Mutating a nanobody against a bacterial YjbH domain-containing protein

Target, a YjbH domain-containing protein: MRILAMGLAVLLTTSAFADRLISIPIGRKLRYKEFRLEGSFEPYQHGLFESYFATGISTAFDLEVRSQRFEGDPGYTTFDLSYNFLSPIADLAPGISTGLLDVTNATDDGRLLYLAITLRKTYSTLDGDVPGDLHLGVTSGHRLQPFIGVSVPFSKNFRIIGEHNGFRLSGGVELGLGQGIATRFFFRGQQGFMSLRWTHSF

Starting nanobody, numbered sequentially along its chain: EVQLQESGGGLVQAGGSLRLSCAASGSISSFILMGWYRQAPGKQREVVAVIFFGGIAKYVDSVKGRFTISRDNAKNTVYLQMNSLKPEDTAVYYCNVEKFLAGGEEEWGKGTLVTVSS

All structures and binding effects described here came from computation, and nothing was measured at the bench.

Mutant 1. K58R/E98Q/A102G was made in the starting nanobody, where K58 rested against target L92, E98 lay on target L86, and the A102 backbone hydrogen-bonded to target Y83. The mutant was predicted to bind far better and became the parent sequence. R58 kept the packing and added hydrogen bonds to the target backbone at D91 and L92. Q98 stayed on target L86, packed against S87 and bonded to its backbone. G102 made only light contact, while neighboring G103 gained a backbone bond to target N84. The added polar contacts probably helped, though no single mutation could be credited.

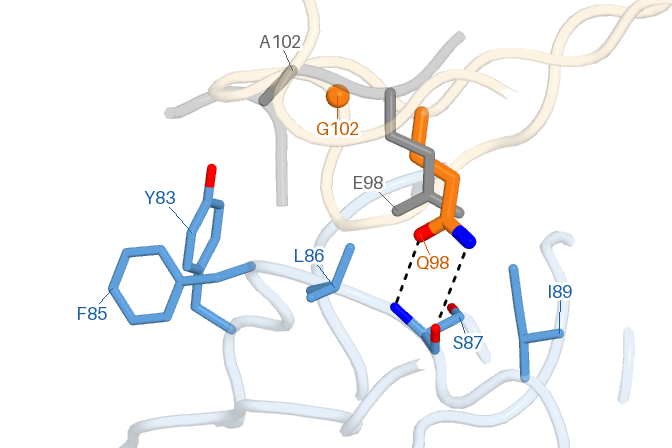
E98Q/A102G near target Y83, L86 and S87, with old side chains in gray, new ones in orange and target residues in blue. The close-ups each come from a single predicted structure, whose polar contacts are dashed; only those that persist from model to model count as bonds in the text.

Mutant 2. L33A/R58V/E105L replaced the CDR1 leucine lying on target L86 and I89, the CDR2 arginine bonded to target D91 and L92, and the CDR3 glutamate against target T59. It was expected to be a much weaker binder than the parent sequence. No reliable complex emerged. Lost hydrophobic packing and lost hydrogen bonds were both plausible causes.

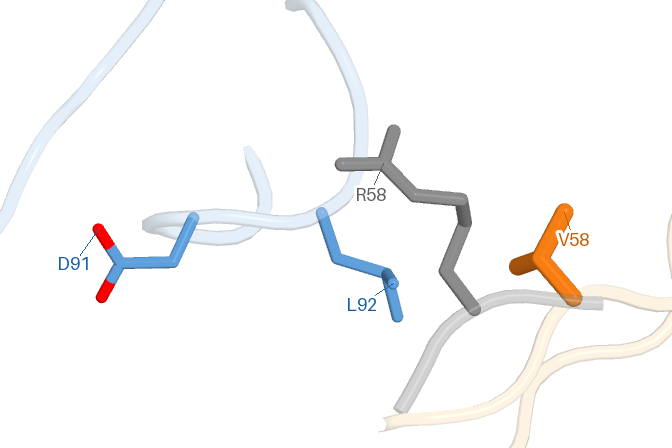
R58V beside target D91 and L92.

Mutant 3. G103F put an aromatic ring on a CDR3 glycine whose backbone bonded to target N84. The mutation was expected to hurt. The F103 backbone bonded to target T59 and A60 instead, and binder Q98 came off target L86, suggesting that the side chain moved the loop into a less favorable arrangement.

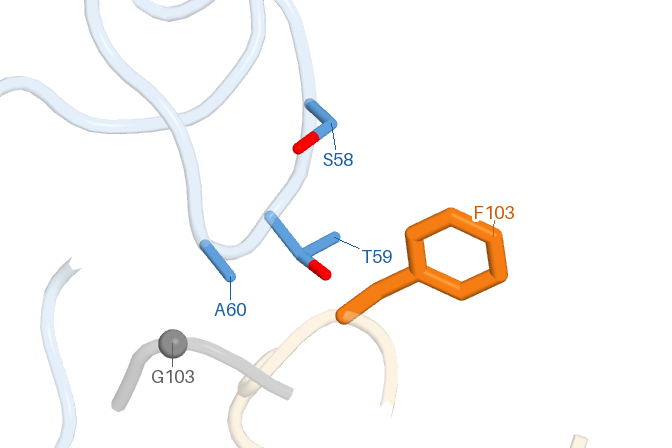
G103F with target S58, T59 and A60, the old binder superimposed on the new pose.

Mutant 4. V50Y/R58K/L101T changed V50 and R58, which both lay against target L92, and L101, which grazed target Y83. The arginine also bonded to the target backbone. This combination was predicted to bind far worse, and it could not be placed on the target with confidence. Tyrosine may have crowded target L92, and lysine may have been a poor substitute for arginine's broad hydrogen-bonding group.

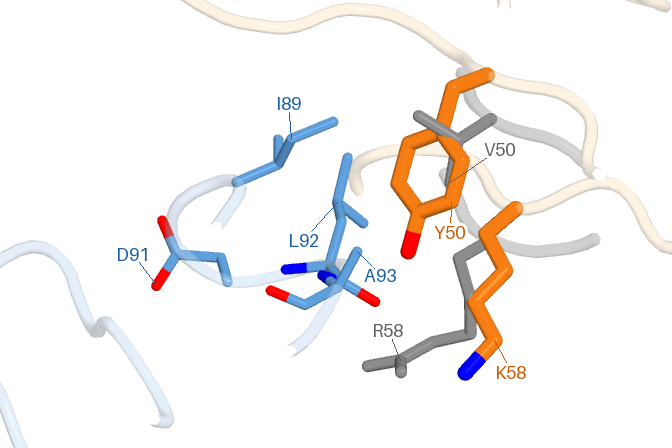
V50Y/R58K next to target I89, D91, L92 and A93.

Mutant 5. R58A/L101F/G102A altered the arginine holding target D91 and L92, the leucine brushing target Y83, and the glycine skimming target T59, A60 and Y83. The result was expected to be a weaker binder. A58 scarcely reached target L92, although the backbones of F101, A102 and G103 formed bonds to target Y83, T59 and N84, respectively. These may not have repaid the loss of arginine, or alanine may have restricted the loop.

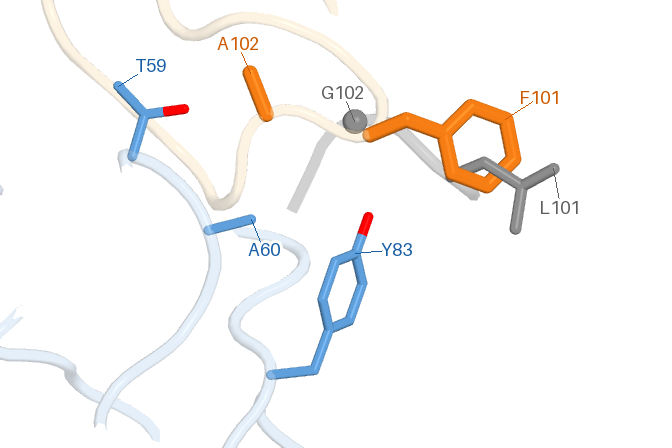
L101F/G102A alongside target T59, A60 and Y83.

Mutant 6. L101F was tried alone, at the leucine that made glancing contact with target Y83. It was predicted to bind better and was carried into the parent sequence. F101 touched that tyrosine just as lightly, so the contacts did not explain the gain. The result did suggest that the penalty in mutant 5 came from R58A, G102A or both.

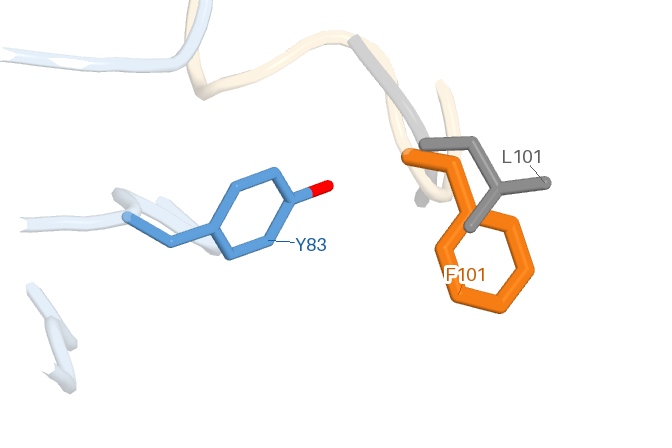
L101F beside target Y83.

Mutant 7. L33F enlarged the side chain nestled against target L86 and I89. Compared with the new parent sequence, this mutant was predicted to bind far worse, and it gave no dependable bound structure. Since both residues are hydrophobic, the site probably required leucine's size and shape as well as its nonpolar character.

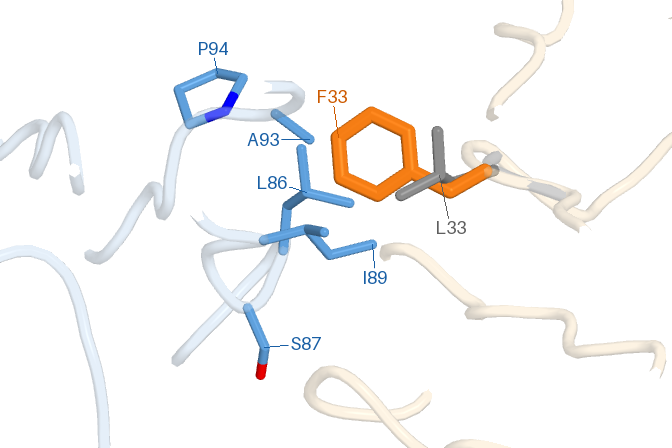
L33F superimposed on the earlier design's pose, near target L86, I89, A93 and P94.

Mutant 8. Q98R replaced the glutamine that lay against target L86 and S87 and bonded to the S87 backbone. A weaker binder was expected. R98 preserved that bond and rested on target L86 and I89, but contacts further along CDR3 changed: G103 switched from target N84 to Y83, G104 lost its bond to target S87, and E105 left target T59. The longer, charged side chain seemed to fit at its neighbors' expense.

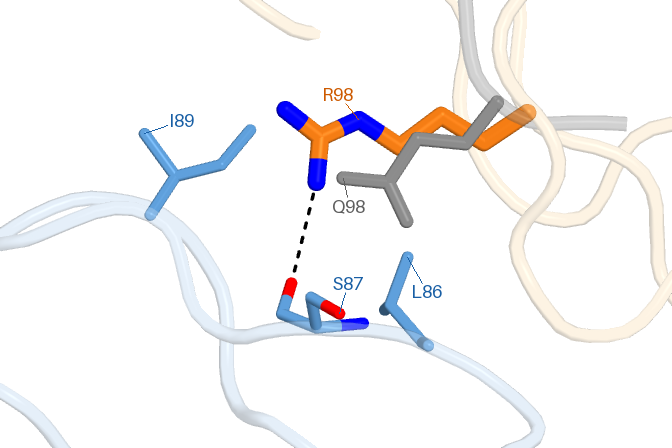
Q98R with target L86, S87 and I89.

Mutant 9. G103S added a small polar side chain to the glycine bonded to target N84. The mutant was predicted to bind worse. S103 made a backbone-to-backbone bond with target T59 and a hydrogen bond to target S87, while binder F52 lost contact with target P94. Even a small side chain apparently redirected the loop, perhaps because glycine allows backbone angles that other residues disfavor.

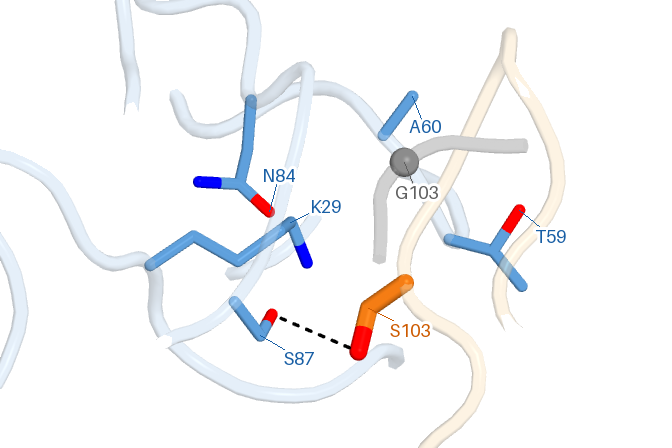
G103S among target K29, T59, A60, N84 and S87.

Mutant 10. L33F/R58H/E105Q changed the leucine on target L86 and I89, the arginine at target D91 and L92, and the glutamate on target T59. Together the mutations were expected to hurt greatly, and the binding geometry was left uncertain. L33F had done the same alone, so little could be learned about the other two.

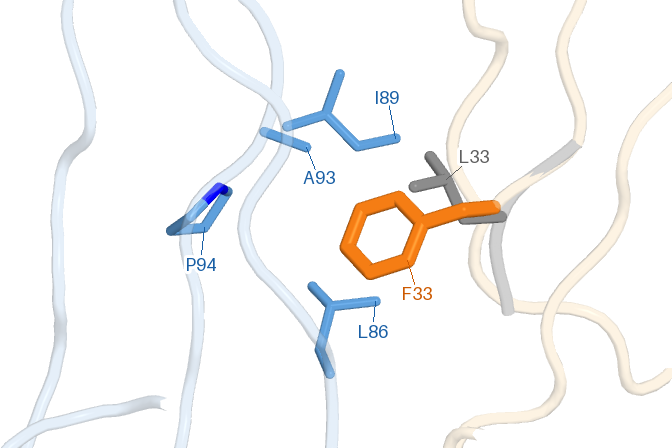
L33F overlaid on the earlier design's pose, with target L86, I89, A93 and P94.

Mutant 11. R58F/Q98N/F101M exchanged the side chains bonding to the target backbone at D91, L92 and S87, along with the ring grazing target Y83. It was expected to be a far weaker binder. There was no trustworthy complex to inspect, but phenylalanine cannot donate arginine's hydrogen bonds, and asparagine may have been too short to reach target S87.

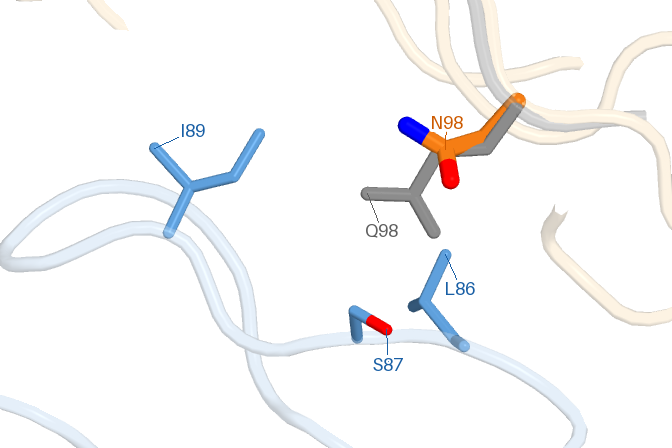
Q98N placed on the earlier design's pose, near target L86, S87 and I89.

Mutant 12. G102F introduced a ring where glycine had lightly touched target T59 and Y83. This was predicted to bind much worse. Despite its size, F102 only skimmed target T59, A60, Y83 and N84. The surrounding backbone bonds were reshuffled: F101 gained one to target Y83, G103 changed how it bonded to target N84, and G104 let go of target S87. The ring probably distorted the loop without finding useful packing.

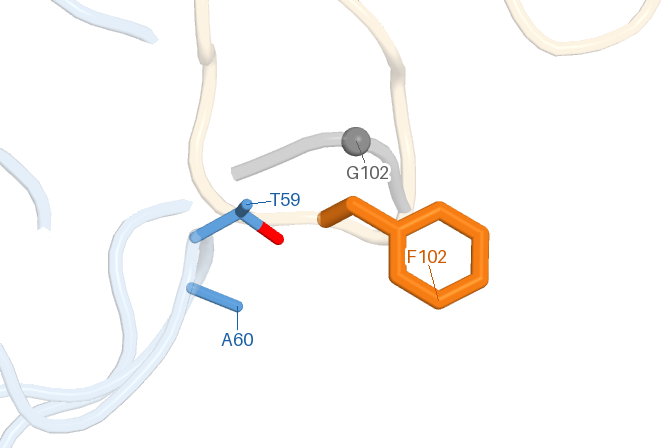
G102F next to target T59 and A60.

Mutant 13. F31Y/I32V/K99S shortened I32, which sat against target L86, and changed two residues with no consistent target contact. The set was expected to hurt. Y31 stayed out of steady contact, V32 still met target L86, and S99 brushed target F85. Binder F100 and E105 even gained hydrogen bonds to target Y83 and Y32, respectively. These contacts offered no clear reason for the decline.

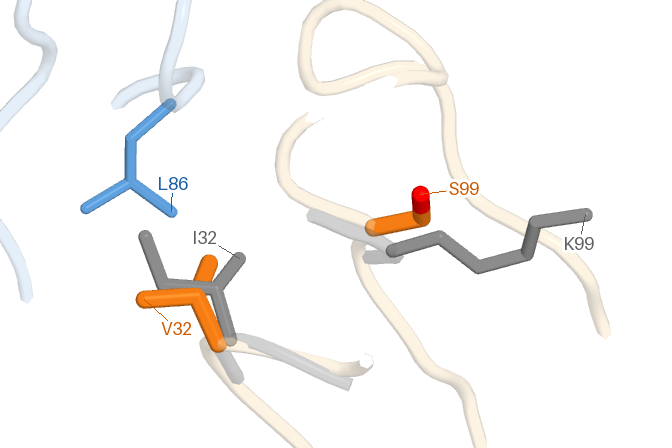
I32V/K99S with target L86, the old binder overlaid on the new pose.

Mutant 14. L33E swapped the leucine against target L86 and I89 for an acidic residue. The prediction was for a much weaker binder, with no well-defined placement on the target. Burying a carboxylate among hydrocarbon side chains is costly. Together with L33F, this suggested that the position was selective for both chemistry and shape.

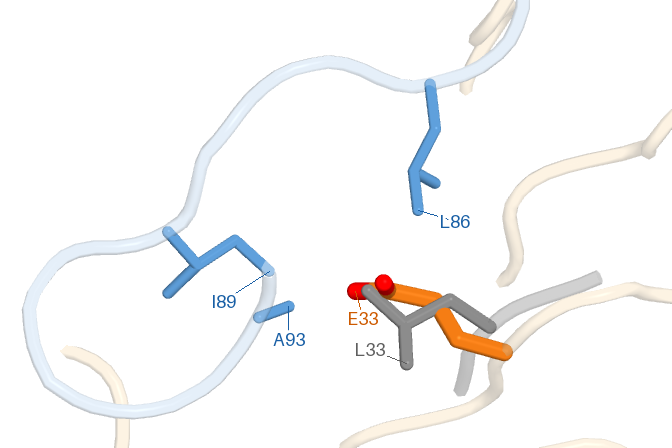
L33E near target L86, I89 and A93.

Mutant 15. G103N placed an amide side chain on the glycine whose backbone bonded to target N84. It was predicted to bind far worse. Yet N103 was well connected, bonding to target T59, N84, F85 and S87 and lying against N84 and F85. Binder F101 settled onto target Y83, while Q98 lost its packing on target S87. As with phenylalanine and serine, the backbone at 103 now engaged target T59, so the loop shape that glycine allowed probably mattered more than added contacts.

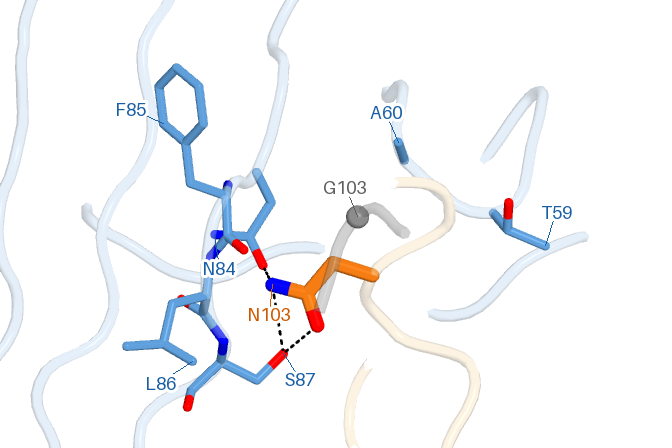
G103N amid target T59, N84, F85 and S87.

Mutant 16. R58E/F101M/G104L reversed the charge beside target D91 and L92, replaced the ring near target Y83, and enlarged a glycine whose backbone bonded to target S87. These mutations were expected to hurt severely. E58 still lay on target L92 but made no hydrogen bonds there, and M101 rested on target Y83. L104 merely grazed target T59 and S87, G103 lost its bond to target N84, and F52 left target P94. Repulsion from target D91 and a disturbed CDR3 could each have contributed.

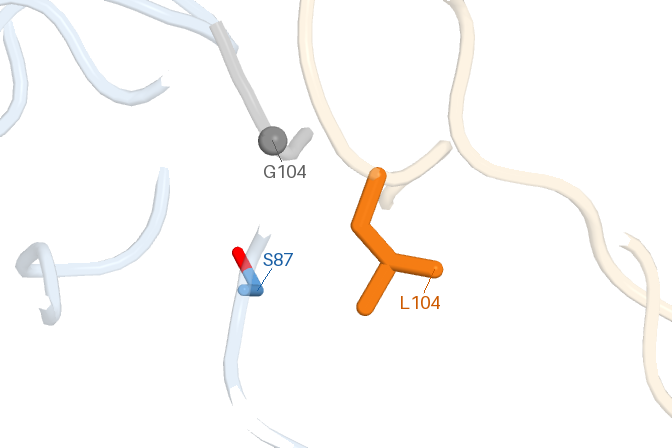
G104L beside target S87, with the old binder aligned to the new pose.

Mutant 17. M34A/K99L/E105D changed M34 and K99, neither in lasting contact with the target, and shortened the glutamate lying on target T59. The mutant was predicted to bind better and became the parent sequence. The nanobody shifted on the target: A34 still made no steady contact, L99 brushed target F85, and D105 hydrogen-bonded to target S87. The unmutated binder E106 gained a salt bridge to target K29, packing on R31 and a bond to the Y32 backbone. These gains may have outweighed the contacts lost by F52, G103 and G104 with target P94, N84 and S87, respectively, but the mutations' separate roles remained unknown.

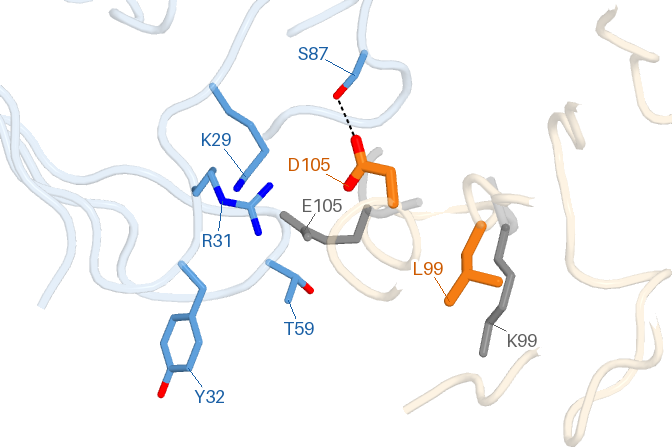
K99L/E105D with target K29, R31, Y32, T59 and S87.

The best design overall was mutant 17, which carried M34A/K58R/E98Q/K99L/L101F/A102G/E105D. It was predicted to bind far better than the starting nanobody, with a confidently modelled interface.

Final sequence: EVQLQESGGGLVQAGGSLRLSCAASGSISSFILAGWYRQAPGKQREVVAVIFFGGIARYVDSVKGRFTISRDNAKNTVYLQMNSLKPEDTAVYYCNVQLFFGGGDEEWGKGTLVTVSS

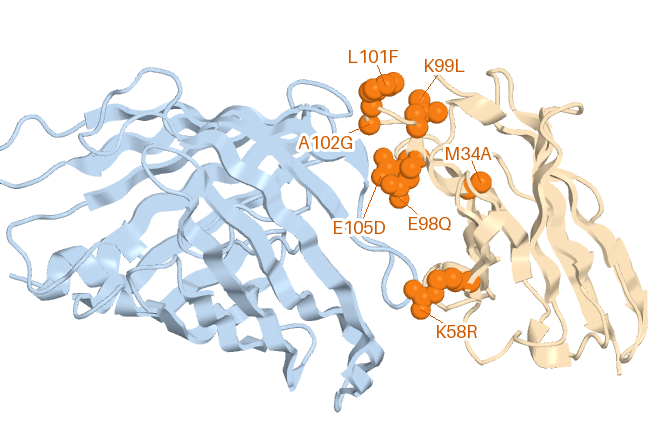
The whole final complex, with the target in pale blue, the binder in pale orange and side chains that differ from the start as orange spheres.

The predictions favored a binder that covered target L86, I89, L92 and A93 with closely fitting hydrophobic side chains. Binder I32, L33, V47, V50, F52 and V60 supplied that surface. The evidence was clearest for leucine at 33, where either an aromatic ring or a negative charge alone was very damaging.

Around this patch, the predictions favored side chains able to hydrogen-bond to the target's loop backbone: arginine at binder 58 for target D91 and L92, and glutamine at binder 98 for target S87. Every mutant that gave up R58 fared worse, although each also carried other mutations. In the final complex, acidic CDR3 residues extended the interface, with D105 at target S87 and E106 at target K29, R31 and Y32. Phenylalanine was preferred to leucine at binder 101 despite making little contact.

The predictions also favored keeping glycine at binder 102 and 103, and less certainly at 104, which was changed only in combination. The changes to avoid were adding side chains to that stretch, even ones that made new contacts, altering the size or polarity of L33, and trading away R58 or Q98.